Side-chain swaps in a nanobody designed against a Chloroflexota metallopeptidase

The target was a metallopeptidase family protein from a Chloroflexota bacterium.

Target sequence: MDPLEEIERVEQLTEEALRGLPEPLRSAAQELLVTVSHKPGVDLYGEFYGLPKGIEGGLGEPPPEVTLYAATLLADFPDAEALRREVRRTLIHEIGHYLGLSEEDLHARGLE

Starting nanobody, numbered sequentially along the chain: EVQLVESGGGLVQAGGSLRLSCVASGIEYFHGLLAWYRQPPGNERDWVATIGSFNSKYADSVKGRFTVSRDNAKNTLYLQMNSLEPEDTATYYCWDFEYEIWGQGTLVTVSS

In silico complex, binder last:
Amino acid sequence: MDPLEEIERVEQLTEEALRGLPEPLRSAAQELLVTVSHKPGVDLYGEFYGLPKGIEGGLGEPPPEVTLYAATLLADFPDAEALRREVRRTLIHEIGHYLGLSEEDLHARGLE
Amino acid sequence: EVQLVESGGGLVQAGGSLRLSCVASGIEYFHGLLAWYRQPPGNERDWVATIGSFNSKYADSVKGRFTVSRDNAKNTLYLQMNSLEPEDTATYYCWDFEYEIWGQGTLVTVSS
């Protein structure tokens, strides 16, 4: 299986997940830089970096960002539907960090 | 070894346009989170624009005038600069967040 094709698959799945987000996640995602990374050796599916919503950063700094780690996701989720589900779950989780929402908060609001 | 090389800088009159390029070598794909920064003479490096997998963000000072884009097939990041002003005079650098490396810079001088 071509590694580039699997990488592009994670990017496609992330785009699908972004388009399907309910509010407030959809608007929050538009405030963030969202990226799929190929960095190997990262033991994470995704990561939020930056200041949470409502806390101002410096004018000379990039906005906060969410990264999905394709190498880790592909290694742990070779099944196509499991990968799709985990990409969506990871994306929601990291956007939740930007919003200051816990896993419990996301569940209670039906945003999982 | 991953290397970034900027080009396209030069002398231009106010109101003019330039397109900068940043070409990466030593990697199979040039993707993920990439940015342009600039360093005006005698000043610190300031963030200009960042491109992720699905969106781009800009510093307020360049919004509407500058456009960041990428061509993954050519391992190239671009910065289209329109309506240039003298305060845009700086050395422009590309930055790769994944490899944490800078290019050598390309000088843009905007005369009044």
């Amino acid at each position: 299986m071509d590694p580039l094709e699997e990488i592009e698959r994670v990017e496609q799945l992330t785009e699908e997940a972004l388009r399907g987000l309910p509010e407030p996640l959809r608007s929050a995602a538009q405030e963030l830089l969202v990226t799929v990374s190929h960095k190997p050796g990262v033991d994470l599916y995704g990561e939020f970096y930056g200041l949470p919503k409502g806390i101002e950063g410096g004018l000379g700094e990039p906005p906060p960002e969410v990264t999905l780690y394709a190498a880790t996701l592909l290694a742990d989720f070779p099944d196509a539907e499991a990968l799709r589900r985990e990409v969506r779950r990871t994306l929601i989780h990291e956007i939740g960090h930007y919003l200051g929402l816990s896993e419990e908060d996301l569940h209670a609001r039906g945003l999982e | 070894e991953v290397q970034l090389v900027e080009s396209g800088g030069g002398l231009v009159q106010a109101g003019g346009s330039l397109r900068l390029s940043c070409v990466a070598s030593g990697i199979e794909y040039f993707h993920g989170l990439l940015a342009w920064y600039r360093q005006p003479p005698g000043n610190e490096r300031d963030w200009v624009a960042t491109i992720g997998s699905f969106n781009s963000k800009y510093a307020d000072s360049v919004k509407g005038r500058f456009t960041v884009s990428r061509d993954n097939a050519k391992n190239t990041l671009y910065l289209q600069m329109n309506s240039l002003e003298p305060e845009d005079t700086a050395t422009y650098y590309c930055w790769d967040f994944e490899y944490e490396i800078w290019g050598q810079g390309t000088l843009v001088t905007v005369s009044s």

All structures and outcomes described here were computed from modelled interfaces, and none was measured.

The first variant carried F97P in the nanobody's CDR3 and ranked better than the starting design. Neither phenylalanine nor proline made steady contact with the target, although H31 in CDR1 gained a contact with target L4. Proline restricts the backbone and may have helped indirectly by shaping the loop. This variant became the template.

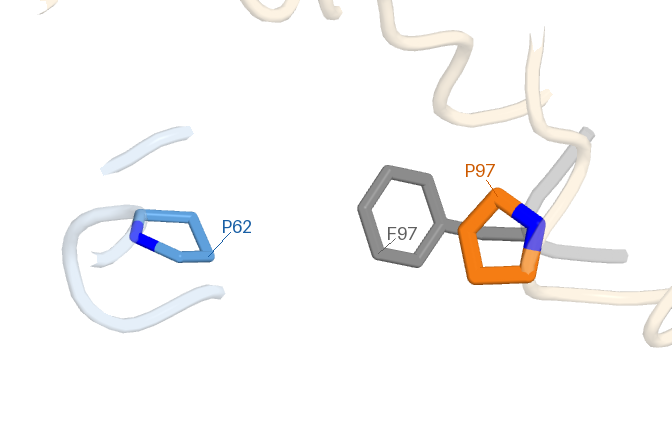
F97P near target P62, with the old side chain in gray, the new one in orange and the target in blue. Only one of the repeated predictions is pictured each time, with dashes for its possible hydrogen bonds; the description keeps to bonds found in a majority of the models.

H31D, in CDR1, lowered the predicted affinity. The histidine had rested against target L4 and I7, whereas aspartate reached only I7. A small, charged carboxylate is plausibly a poorer partner for these aliphatic side chains than an imidazole ring. The template kept H31.

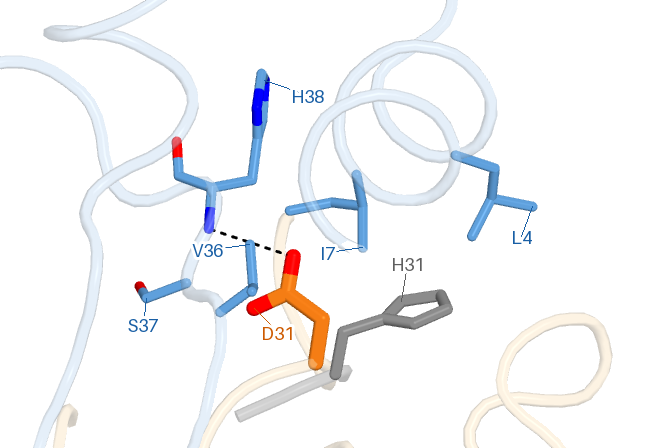
H31D with target L4, I7, V36, S37 and H38.

The CDR2 swap K57S was inferior by the score. Lysine had hydrogen-bonded to the backbone of target Q30 and lain along target E31, L33 and P63. Serine retained only P63. Nanobody N55 picked up a contact with target L33, while H31 lost L4. Serine was probably too short to replace either the lysine's hydrocarbon stem or its polar tip, and K57 stayed.

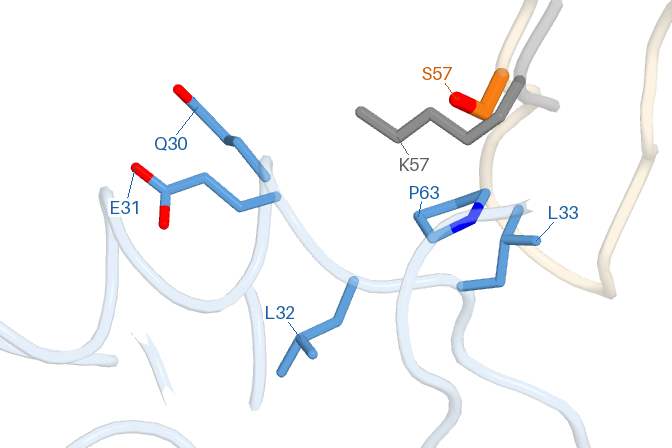
K57S with target Q30, E31, L32, L33 and P63.

Combining H31D with the CDR3 swap E100R left the ranking about level with the template. This time D31 gave up both target L4 and I7 and hydrogen-bonded to the backbone of target H38. Position 100 had no steady contact with either side chain. Since H31D alone had been a loss, arginine may have compensated, perhaps through its attraction to an acidic target. Neither swap was retained.

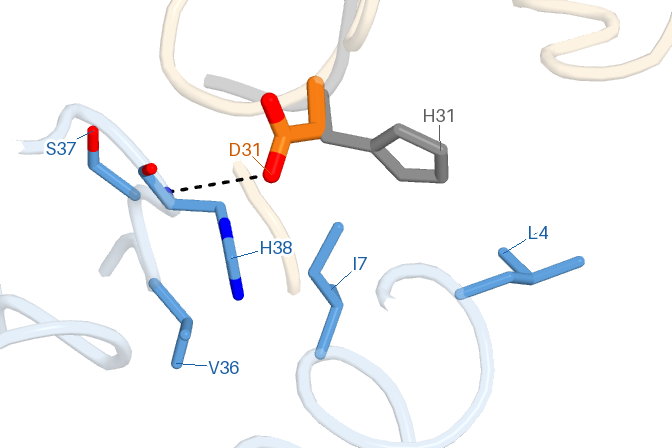
H31D from the paired variant, with target L4, I7, V36, S37 and H38.

With E98Q, in CDR3, predicted affinity was essentially unchanged. Glutamate had hydrogen-bonded to target S37 and leaned against K39, while glutamine only grazed target S37, H38 and K39. Nanobody H31 also lost its contact with target L4. Evidently neither that contact nor the charge at position 98 was indispensable. The template remained as it was.

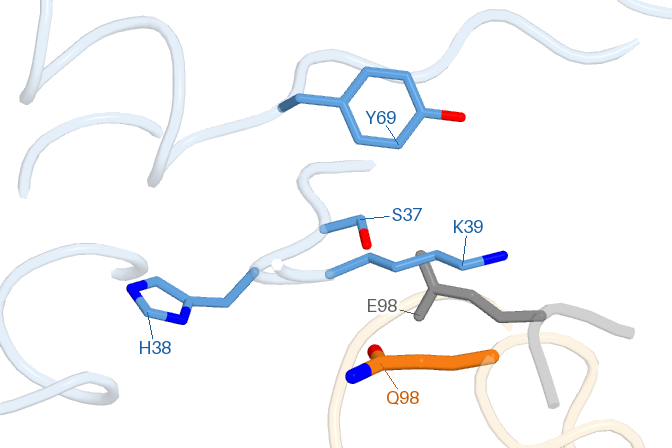
E98Q with target S37, H38, K39 and Y69.

F54W in CDR2, together with E98Y, produced a large predicted loss. F54 had sat between a target helix (E11, T14, E15 and L18) and a target strand (V34 and V36), and tryptophan touched the same residues. Y98 traded the hydrogen bond to target S37 for one to the H38 backbone and lay against H38 and K39, while nanobody H31 lost target L4. The larger indole may have fitted less comfortably, but this variant alone could not apportion the loss. Both swaps were discarded.

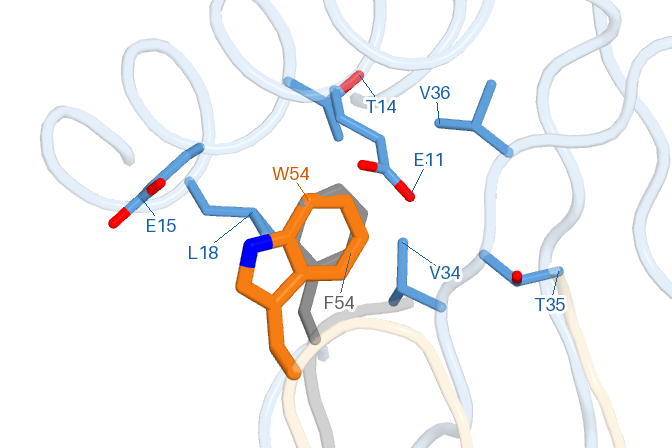
F54W among target E11, T14, E15, L18, V34, T35 and V36.

A variant with G32E in CDR1 and N55S in CDR2 ranked worse. Glycine had only skimmed target T35 and V36. Glutamate reached I7 and V36 but brought its negative charge close to target E11. N55 had hydrogen-bonded to the backbone of target L32 and V34, whereas serine made only faint contact with target L32 and L33. Nanobody H31 again lost target L4. Charge repulsion, the missing hydrogen bonds or both could have been responsible, and the pair was dropped.

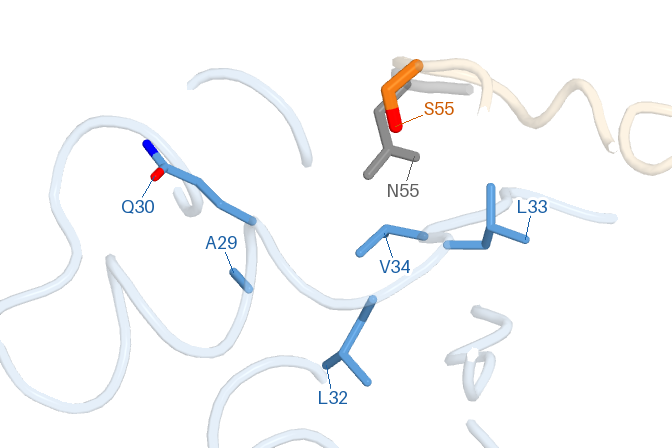
N55S with target A29, Q30, L32, L33 and V34.

On its own, E98Y made the nanobody less likely to bind, by the model. Tyrosine kept the contact with target K39 and again exchanged the S37 hydrogen bond for one to the H38 backbone. Glutamine had lost the S37 bond without penalty, so the bulky ring was the likelier problem. The loss was smaller than with F54W included, suggesting that tryptophan had added a cost of its own. E98 was kept.

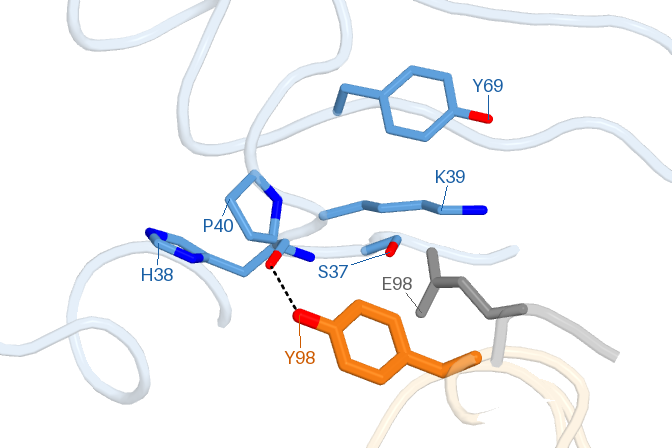
E98Y with target S37, H38, K39, P40 and Y69.

Predicted affinity fell sharply with N55L. Leucine is close to asparagine in size, but its side chain cannot form hydrogen bonds. The bonds to the backbone of target L32 and V34 disappeared, leaving slight contact with target Q30, L32 and L33, and nanobody H31 lost target L4. This stretch of target backbone appeared to need a polar partner, so N55 remained.

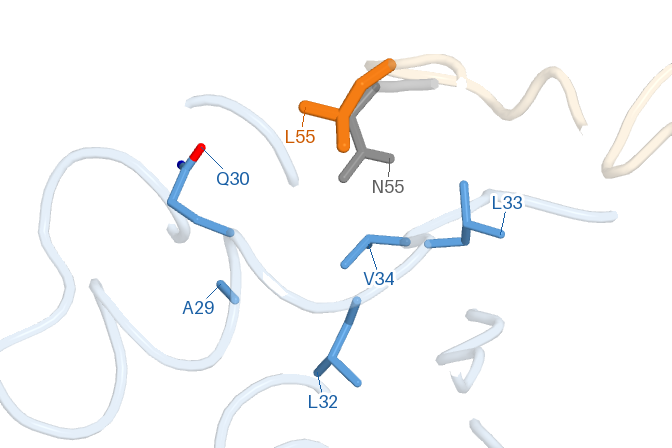
N55L with target A29, Q30, L32, L33 and V34.

E28D in CDR1 and G52A in CDR2 together gave a predicted gain. Position 28 made no steady contact before or after. Glycine 52 had only brushed target L33, V34 and T35, while alanine settled against target L33. Nearby, nanobody F54 gained a backbone-to-backbone hydrogen bond with target V34, although nanobody W47 lost target G60 and E98 lost target K39. The added methyl may have filled a small gap, but the swaps were not tested separately. Both entered the template.

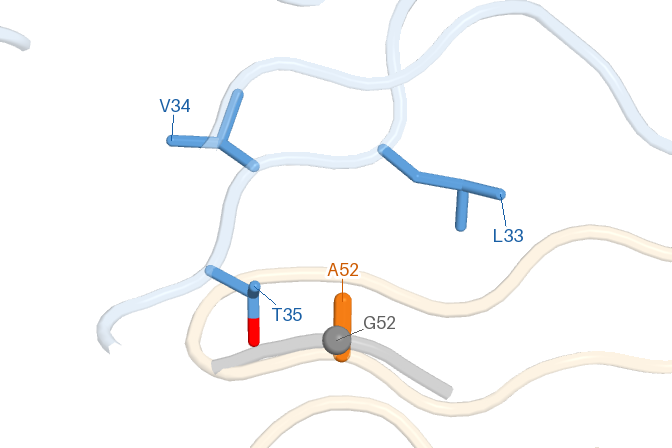
G52A against target L33, V34 and T35.

The conservative swap K57R ranked worse than the new template. Arginine preserved the contacts with target L33 and P63, but it hydrogen-bonded to the backbone of target E31 instead of Q30. Nanobody Y29 also lost a contact with target P3. Length and positive charge were apparently not enough, and the placement of the lysine's amino group may have mattered. Lysine was retained.

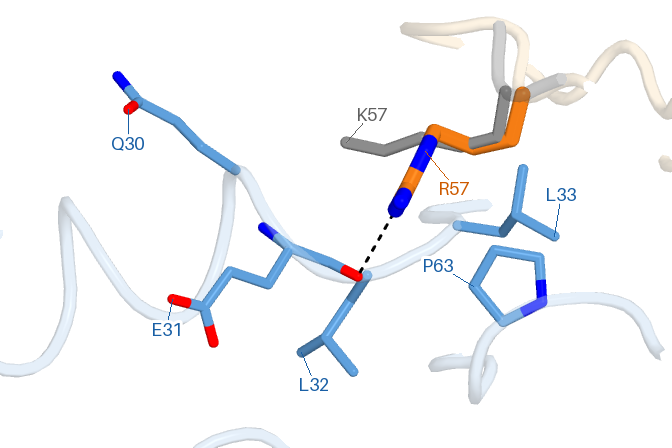
K57R with target Q30, E31, L32, L33 and P63.

Pairing H31F with the CDR2 swap S53K resulted in lower predicted affinity. In this template H31 touched target I7 and hydrogen-bonded to E11, whereas phenylalanine had no steady partner. S53 had been hydrogen-bonded along the target strand at V34, T35 and V36. Lysine formed a salt bridge with target E11 and a backbone hydrogen bond with T35, but lost the bonds to V34 and V36. Elsewhere, nanobody E98 regained target K39 and Y29 lost target P3. The salt bridge seemingly could not offset the combined losses, and neither swap was kept.

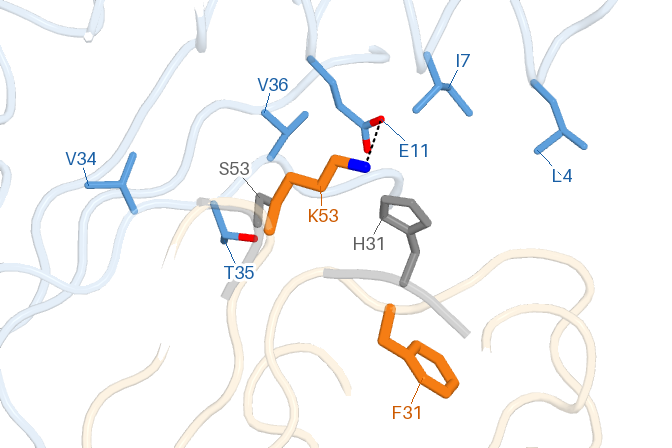
S53K and H31F with target L4, I7, E11, V34, T35 and V36.

A52I was far inferior by the score. Alanine had fitted against target L33, but with isoleucine the model could not place the nanobody on the target with confidence, so no new contacts could be read. A space that accepted glycine or alanine was probably too tight for a larger, branched side chain. The template kept A52.

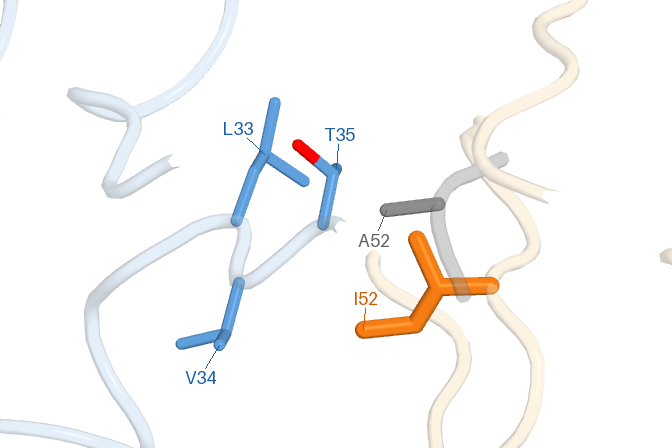
A52I with target L33, V34 and T35.

G32Y combined with F54Y brought a predicted loss. Y32, for all its size, only grazed target T35. Y54 kept the phenylalanine's side-chain contacts and hydrogen-bonded to the backbone of target E11, but the backbone pairing with V34 was gone. Nanobody E98 gained a backbone hydrogen bond to target K39, while nanobody Y29, H31 and L33 lost target P3, I7 and E65, respectively. Either tyrosine might have shifted the binder, and both were set aside.

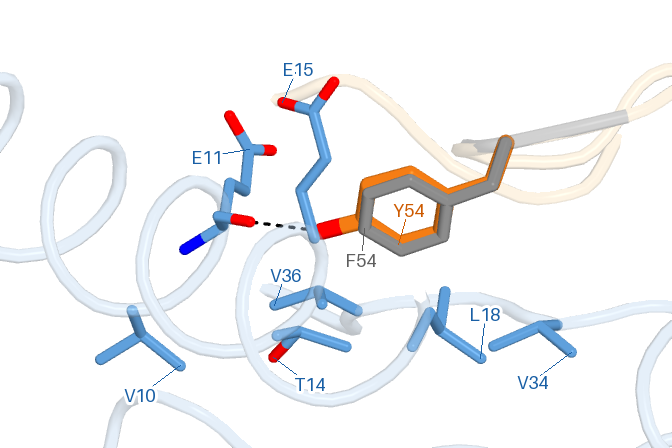
F54Y among target V10, E11, T14, E15, L18, V34 and V36.

With G32E and F54S, the nanobody was much less likely to bind, by the model. Serine kept the backbone hydrogen bond with target V34 but lost everything the ring had touched. E32 met target I7 and paired with the V36 backbone, yet again lay near the like charge of E11. Nanobody Y29 moved from target P3 to H38, K39 and P40, and H31 lost target I7. Emptying the hydrophobic site was a likely cause, though repulsion may have contributed. The template was unchanged.

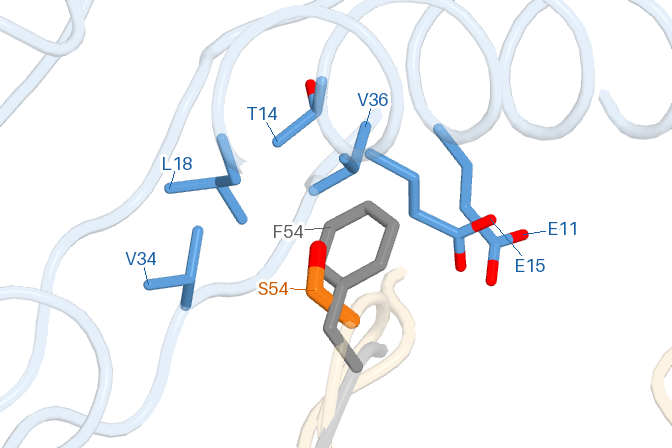
F54S among target E11, T14, E15, L18, V34 and V36.

F30W in CDR1 with Y99R in CDR3 raised the predicted affinity. Neither position had steady contact with the target before or after, and the only interface gain was the return of nanobody E98 to target K39. The contacts did not explain the result, though altered loop shape or added positive charge might have helped. Both swaps were carried into the template.

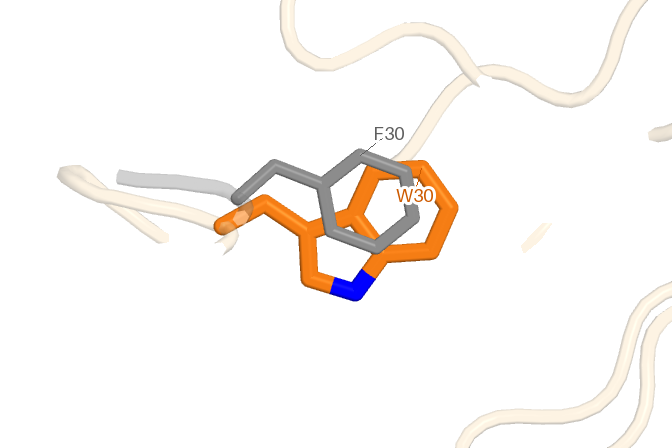
F30W, with no target residue close enough to be drawn.

H31M ranked about the same as this template. Histidine had touched target I7, and methionine reached both L4 and I7. A flexible, nonpolar side chain seemed to suit this patch, but the wider contact brought no clear advantage, and H31 stayed.

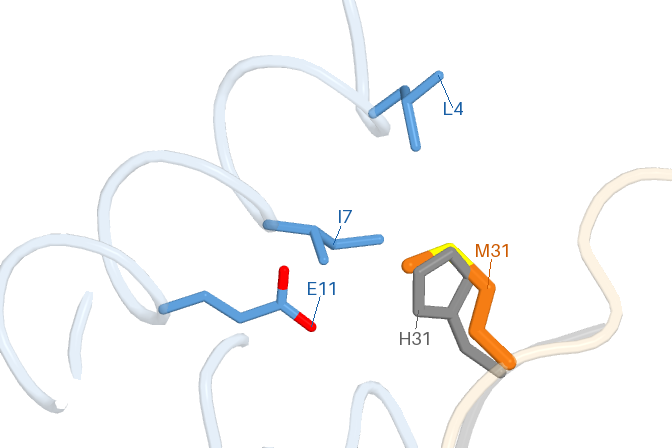
H31M with target L4, I7 and E11.

Predicted affinity was lower with N55E. Glutamate lost the hydrogen bonds to the backbone of target L32 and V34 and came only lightly against Q30 and L32. The neighboring nanobody F54 lost its backbone bond to target V34 and its contact with V36. Like serine and leucine, glutamate apparently could not reproduce the reach and bonding of the asparagine amide, and it was not adopted.

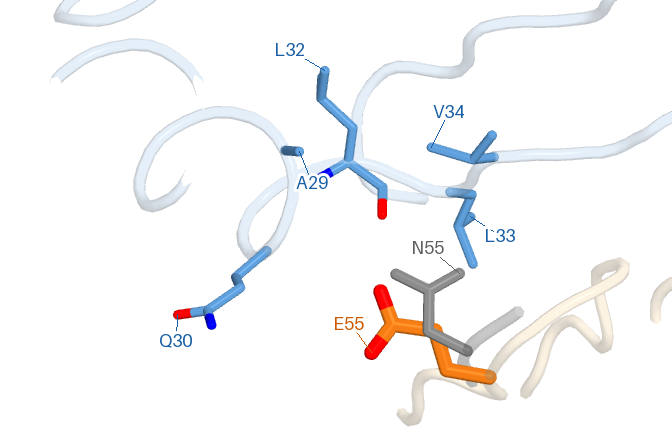
N55E with target A29, Q30, L32, L33 and V34.

The best design overall was the last template, carrying E28D, F30W, G52A, F97P and Y99R. It ranked far better than the start, and its interface was predicted with confidence.

Final nanobody: EVQLVESGGGLVQAGGSLRLSCVASGIDYWHGLLAWYRQPPGNERDWVATIASFNSKYADSVKGRFTVSRDNAKNTLYLQMNSLEPEDTATYYCWDPEREIWGQGTLVTVSS

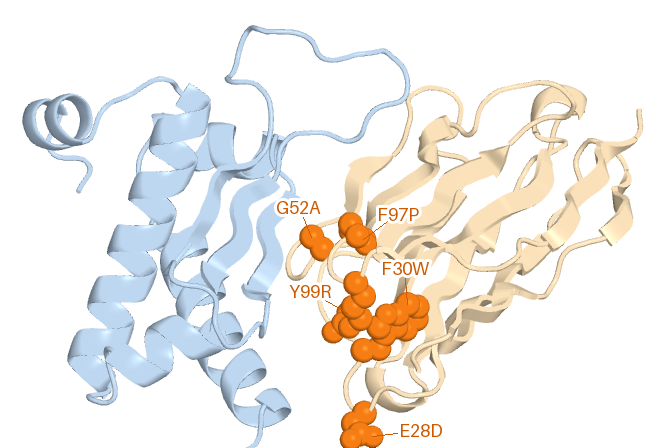
The final complex, with the target in pale blue, the nanobody in pale orange and the changed side chains as orange spheres.

For this target, the predictions favored an interface centered on CDR2 and the target strand from L33 to V36. The preferred nanobody residues were a small alanine at 52 against target L33, serine at 53 bonding along the strand, phenylalanine at 54 between strand and helix, asparagine at 55 bonding to the target backbone, and lysine at 57 reaching target Q30. Nanobody L33, W47 and T50 supplied further contacts but were never varied. At the edges, the model accepted histidine or methionine at 31 and glutamate or glutamine at 98. It also favored P97, and W30 with R99, although none touched the target steadily.

The predictions argued against branched bulk at 52, any tested replacement of N55 or K57, tyrosine at 98 and aspartate alone at 31. Every variant that changed G32, S53 or F54 also ranked worse, though always with a second swap present. Those results suggested avoiding negative charge beside target E11, and keeping both the strand hydrogen bonds and the phenyl ring in place.